User: A glutamate juts from a largely nonpolar helix face on this putative bacterial acetyltransferase. How does an 80-residue minibinder meet it?

The target is: MLTFRDATVADAPALYEAERATAGITGHLVSEPDELSLASFVDRINELSDGRGKYLVAEKSGILVGHASLCPMLLRNTAHVVKLDICVHPGHTSQGHGRAILSALVEWARGRPGPLKIELLVRSVNEHAIALYRSAGFAEEGRLRKRVRLADGSFCDDLCMALFVDHRS

The starting binder is: SIDEEEIERVLRRGSREARRIVRDYVRRVKRRFRRARSLSIEVRRHEVNGVVYWVVVYEVDGVLRLFVYNEASGEIRELN

Predicted complex (target, then binder):
Amino acid sequence: MLTFRDATVADAPALYEAERATAGITGHLVSEPDELSLASFVDRINELSDGRGKYLVAEKSGILVGHASLCPMLLRNTAHVVKLDICVHPGHTSQGHGRAILSALVEWARGRPGPLKIELLVRSVNEHAIALYRSAGFAEEGRLRKRVRLADGSFCDDLCMALFVDHRS
Amino acid sequence: SIDEEEIERVLRRGSREARRIVRDYVRRVKRRFRRARSLSIEVRRHEVNGVVYWVVVYEVDGVLRLFVYNEASGEIRELN
């Protein structure tokens, strides 16, 4: 059974190491392992702890399987927009965990008056993630051409996708 | 793969108790998963707000697992 809990700063070392391990797998993350910093994980966890955003840790049978966040945009006039980031850790992919994490975050956003739009970037070559987001109702809003250099030296695009969180009819 | 020399180099920065606990855990992982098709183990030292955390990062047949020891409190989290 997959369970969810809020991240705390005590989680930062484990989440950082898990993301470093994920970044070491070609094509999974934009960041290289040495471009990640522990301090940024601590800062993000602290920033989201007041409830304006969400930082989730996903576990199965006591095993850390992934983490994800909804982070509001910086400026007041964009604060209704939250940026989605999901990381399913090495060896835990293709088991429905990404879908479960995404559903948990979308349900969290629907339960709050603040978030009205969830945005994400996904590499054009990540067919599984794109299909997941579309099945959850996300729609493409744009395409950033040659945004990401892949390990083989070629370039791929980033897709801009969004879901509108409507609490009113 | 397991770089024993690097693990000991990192552990030299730890308290006597941290070295004992982390070494014991690494040995238990090696014993428990000695028949795995692939096993890698790394040890990391991290400091957050003055608190030192020791993280054993290991992969068993491609599946990531983590062990965390809080040097200040003695708290252990086994995520396996």

Advisor: That is the target's Glu17, and the binder lays a sheet across its helix. Binder Arg44 forms a salt bridge with it, His46 hydrogen-bonds to it, and Val55 and Val57 flank it. Further along, binder Gly62 and Leu64 make backbone hydrogen bonds to the target loop spanning Pro90 to His92. Every structure and binding verdict here comes from computation, not experiment.

User: Does p.Tyr53His with p.Leu79Phe leave affinity intact?

Advisor: No, predicted affinity drops. The binder docks differently: His53 touches target Pro13 and Glu17, where tyrosine touched only Pro13, and position 79 leaves target Leu64 for Leu38, Ala39 and Val42. Either substitution could be responsible, and the start remains the incumbent.

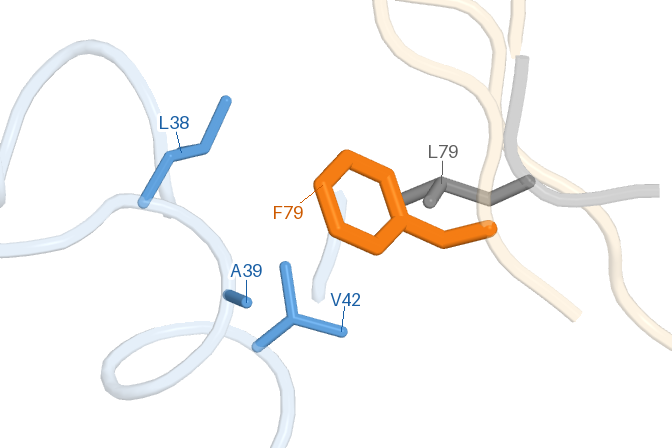
Binder p.Leu79Phe by target Leu38, Ala39 and Val42, with the old binder overlaid on the new pose, the old side chain gray, the new orange and target residues blue. In every panel, a dashed line is a polar contact in that particular model; the text counts only contacts that most of the models share.

User: What do p.Val55Gln and p.Arg65Met do to affinity?

Advisor: They reduce it sharply in the prediction, leaving no reliable pose. Val55 rests on target Pro13 and Glu17, while Arg65 has no stable contact. A longer, polar glutamine may fit that snug spot poorly, though the pair cannot be separated.

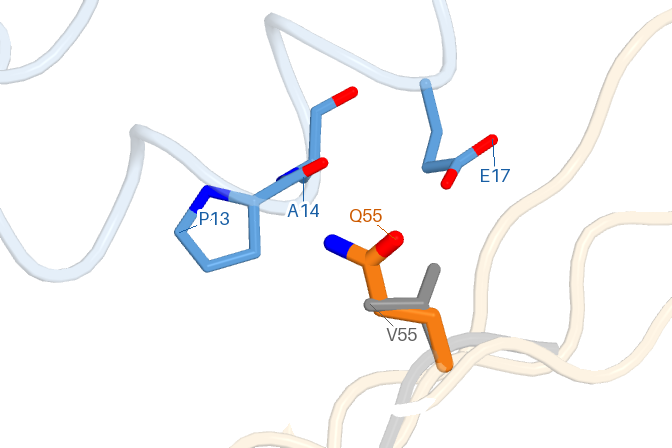
Binder p.Val55Gln overlaid on the earlier pose, by target Pro13, Ala14 and Glu17.

User: Is the variant with p.Tyr53Asn and p.Glu59Ser a worse binder than the incumbent?

Advisor: Yes, it is predicted to be worse. The pose changes, and Asn53 only grazes target Glu17 instead of covering Pro13. Ser59 loses the glutamate's faint contact with target Ala21 and Pro90. Losing an aromatic ring against proline is a plausible cost, but it is not isolated.

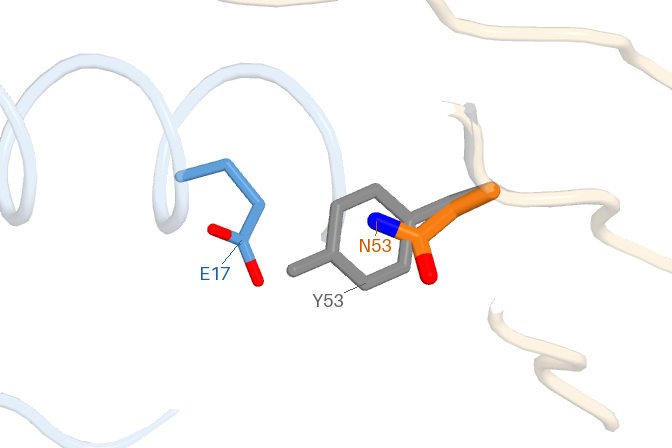
Binder p.Tyr53Asn by target Glu17, with the old binder overlaid on the new pose.

User: Could p.Arg65Phe boost binding?

Advisor: Yes, it is predicted to. Where the arginine finds no lasting partner, phenylalanine settles against target Ile63. A flexible charge gives way to a nonpolar ring beside a nonpolar side chain, which probably explains the gain. This variant becomes the incumbent.

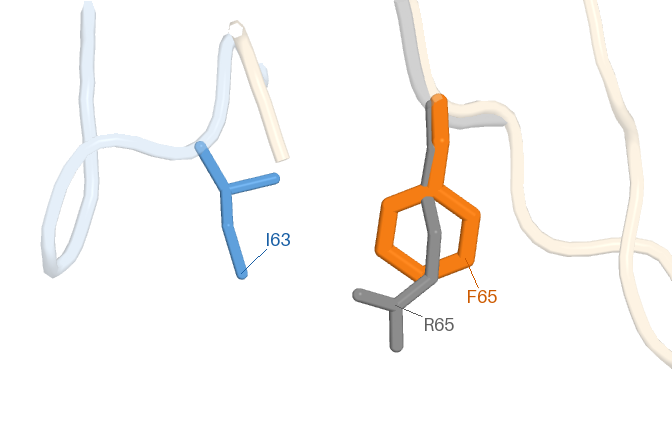
Binder p.Arg65Phe against target Ile63.

User: Predict the consequence of p.Ser1Gly with p.Val63Ala for target engagement.

Advisor: Essentially no change is expected. Binder position 1 has no regular contact either way. Val63 lies against target Gly91 and His92, whereas alanine just brushes Pro90 and Gly91, so that packing seems dispensable. The incumbent stays.

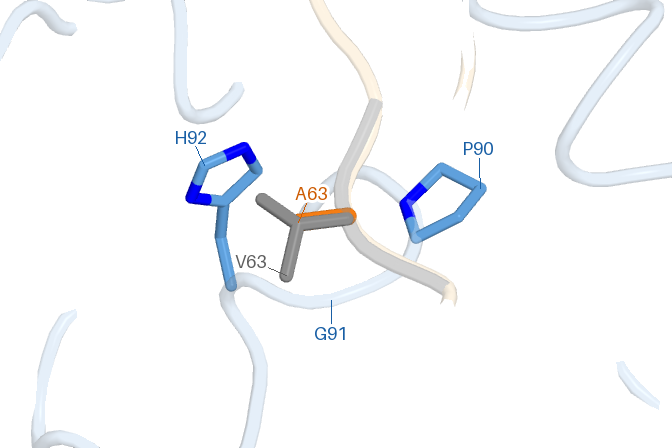
Binder p.Val63Ala by target Pro90, Gly91 and His92.

User: What is the net effect of adding p.Val48Ile and p.Arg77Glu to the incumbent?

Advisor: A net loss in computed binding. The binder repositions, taking residue 48 from target Val9, Pro13, Leu38 and Val42 to Ala14, Glu17 and Ala18. Arg77 pairs with target Asp11, despite sitting near target Arg5; Glu77 gives up that salt bridge and lands on Leu38. Repulsion from Asp11 could contribute to the move.

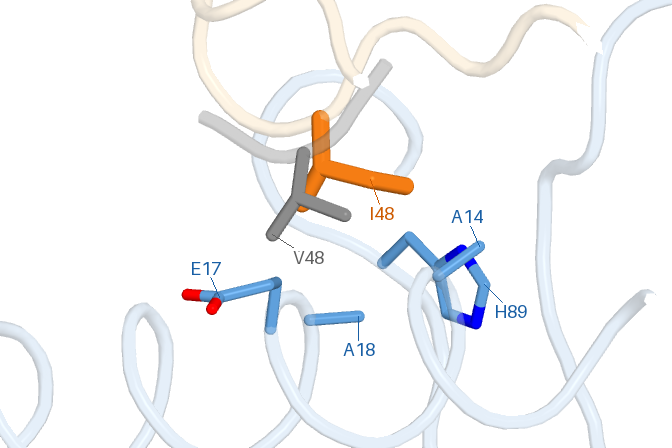
Binder p.Val48Ile by target Ala14, Glu17, Ala18 and His89, with the old binder overlaid on the new pose.

User: Does affinity survive p.Val52Ser with p.Val68Ser?

Advisor: No, modelled affinity falls. Binder position 52 stays out of contact, while position 68 goes from skimming target Ala14 to touching Pro13. Elsewhere, the binder loses the Arg44 salt bridge to Glu17, the Gly62 hydrogen bond to Gly91 and the Leu66 contact with Ala14. Valine favors strands more than serine does, so the sheet may be less well supported.

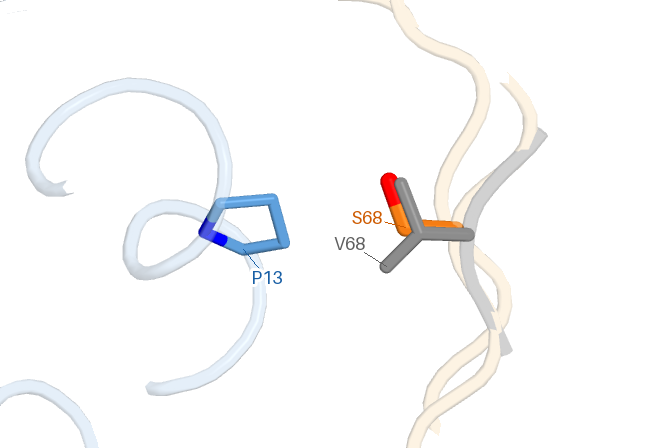
Binder p.Val68Ser by target Pro13, with the old binder overlaid on the new pose.

User: What does p.Val48Ile alone do to affinity?

Advisor: It leaves predicted affinity about where it is. Isoleucine meets the same target residues, Val9, Pro13, Leu38 and Val42, so this patch accepts an extra carbon without rewarding it. That points to p.Arg77Glu as the likely cause of the earlier loss. Val48 is kept.

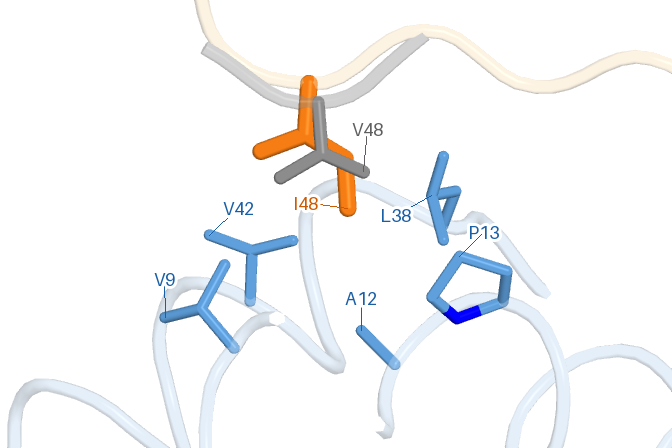
Binder p.Val48Ile among target Val9, Ala12, Pro13, Leu38 and Val42.

User: Does the variant with p.Arg20Glu and p.Val63Ala bind worse than the incumbent?

Advisor: No, it is computed to be roughly equivalent. Binder residue 20, on the second helix, has no persistent target contact with either charge. Ala63 keeps target Gly91 but drops His92, and binder Leu66 slips off Ala14, at no evident cost. Neither substitution is adopted.

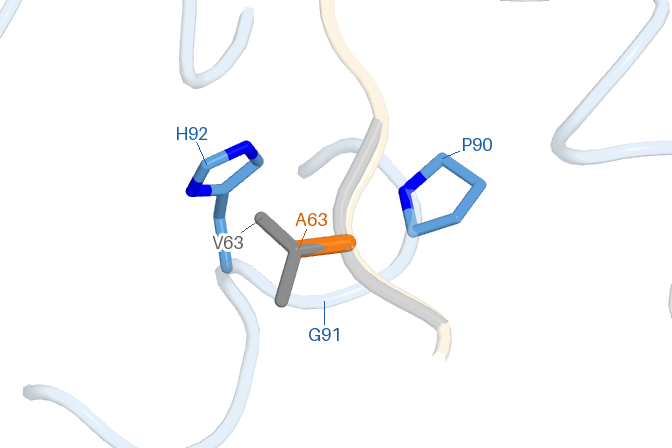
Binder p.Val63Ala near target Pro90, Gly91 and His92.

User: Could p.Val63Ala by itself strengthen binding?

Advisor: No, predicted binding stays level. Alanine again holds target Gly91 and releases His92, suggesting that the valine's extra bulk adds little. The incumbent is unchanged.

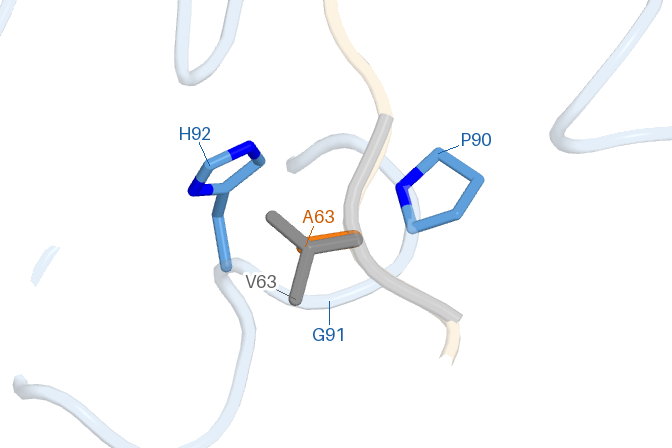
Binder p.Val63Ala alone, beside target Pro90, Gly91 and His92.

User: What should p.Leu64Ile mean for engagement?

Advisor: Weaker engagement is predicted. Binder Leu64 contacts target Ala18, Ala21 and Pro90, and its backbone hydrogen-bonds to Pro90 and His92. Isoleucine loses Ala18 and both bonds. The binder's Gly62 bond to Gly91 also goes, as do its Val55 contact with Pro13 and Phe65 contact with Ile63. New contacts with target Arg20, a salt bridge from Glu42 and packing from Arg44, do not compensate. Branching next to the backbone may keep the strand from seating against the loop.

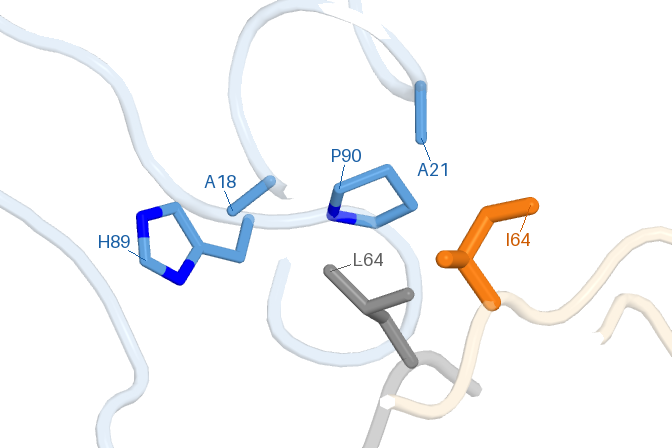
Binder p.Leu64Ile by target Ala18, Ala21, His89 and Pro90.

User: What is the net effect of p.Arg44Phe with p.Val55Gly?

Advisor: A large predicted loss, with no dependable pose. Phenylalanine cannot reproduce the Arg44 salt bridge to target Glu17, and glycine has no side chain to cover Pro13 and Glu17. Both supports go together, so their shares are unknown.

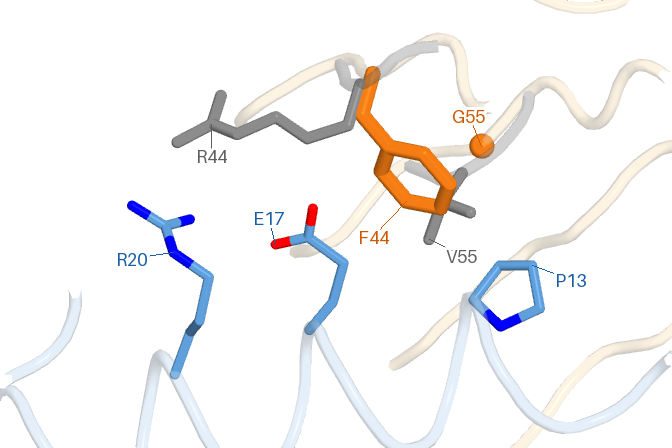
Binder p.Arg44Phe and p.Val55Gly overlaid on the earlier pose, by target Pro13, Glu17 and Arg20.

User: Does p.Glu59Leu with p.Val63Ala leave affinity intact?

Advisor: Predicted affinity actually increases. Ala63 still touches target Gly91, and since that substitution is neutral alone, Leu59 is the likelier source. It merely grazes target Pro90, as the glutamate grazes Ala21, so the contacts do not explain the gain. Removing a charge beside nonpolar surface may help. Both substitutions enter the incumbent.

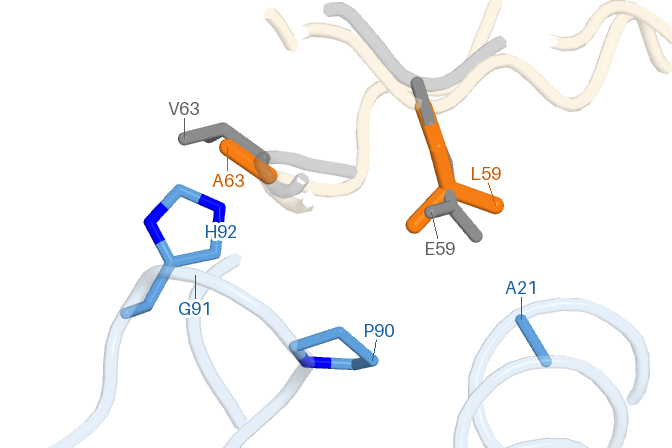
Binder p.Val63Ala and p.Glu59Leu by target Ala21, Pro90, Gly91 and His92.

User: What do p.Gly62Trp and p.Val68Ile do to affinity?

Advisor: They lower predicted affinity greatly. Trp62 loses the glycine's backbone hydrogen bond to target Gly91 and hardly reaches Pro90 and Gly91. Ile68 sits more firmly on target Ala14 than valine does, but binder Val55 loses Pro13. The binder's loop may need glycine's backbone freedom, although Ile68 could share the blame.

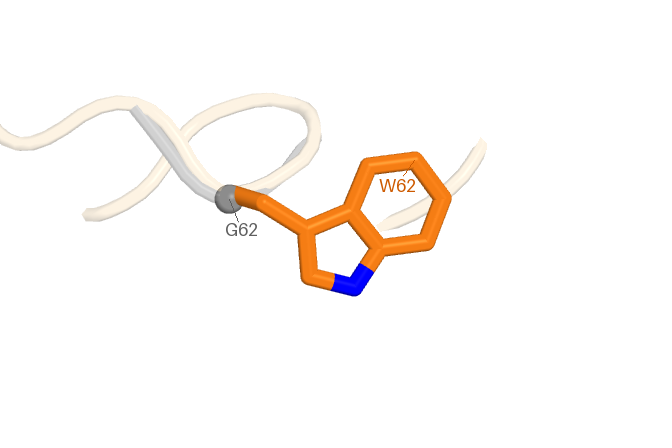
Binder p.Gly62Trp, with no target residue near enough to be drawn.

User: Is the variant with p.Glu42Asp and p.Tyr53Trp worse than the incumbent?

Advisor: Yes, its modelled binding is weaker. Glu42 forms a salt bridge with target Arg20 that the shorter aspartate fails to make. Trp53 covers target Ala10 and Pro13 just as tyrosine does. The missing bridge is the visible difference, though a cost from tryptophan is not excluded.

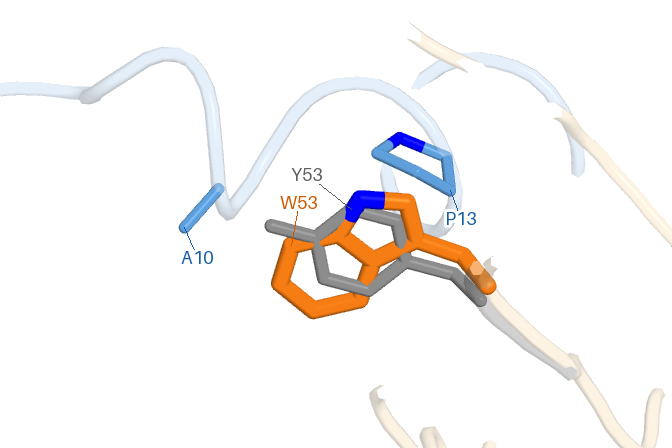
Binder p.Tyr53Trp over target Ala10 and Pro13.

User: Which design comes out best overall?

Advisor: The one carrying p.Arg65Phe, p.Glu59Leu and p.Val63Ala. It is predicted to bind far better than the start, with a confidently modelled interface.

Its sequence is: SIDEEEIERVLRRGSREARRIVRDYVRRVKRRFRRARSLSIEVRRHEVNGVVYWVVVYLVDGALFLFVYNEASGEIRELN

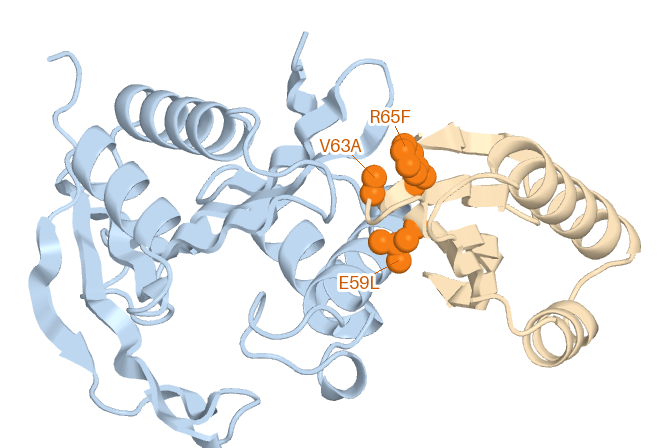
The final complex, with the target pale blue, the binder pale orange and side chains that differ from the start as orange spheres.

User: What does this target want from a binder?

Advisor: The predictions favor a sheet that covers the target helix around Pro13 and Glu17 and hydrogen-bonds to the Pro90 to His92 loop. On the helix side, they favor binder Arg44 and His46 at Glu17, compact valines at 55 and 57, Tyr53 over Pro13, and valine or isoleucine at 48. Long charged side chains suit the edges, with Glu42 reaching target Arg20 and Arg77 reaching Asp11.

On the loop side, they favor binder Gly62 and Leu64, with leucine at 59 and either alanine or valine at 63. Phe65 adds nonpolar contact with target Ile63.

The clearest thing to avoid is isoleucine at binder position 64. Paired substitutions also argue, less directly, against charge reversal at 77, a shorter acid at 42, bulk at 62, serines at 52 and 68, and replacing Arg44, Tyr53 or Val55.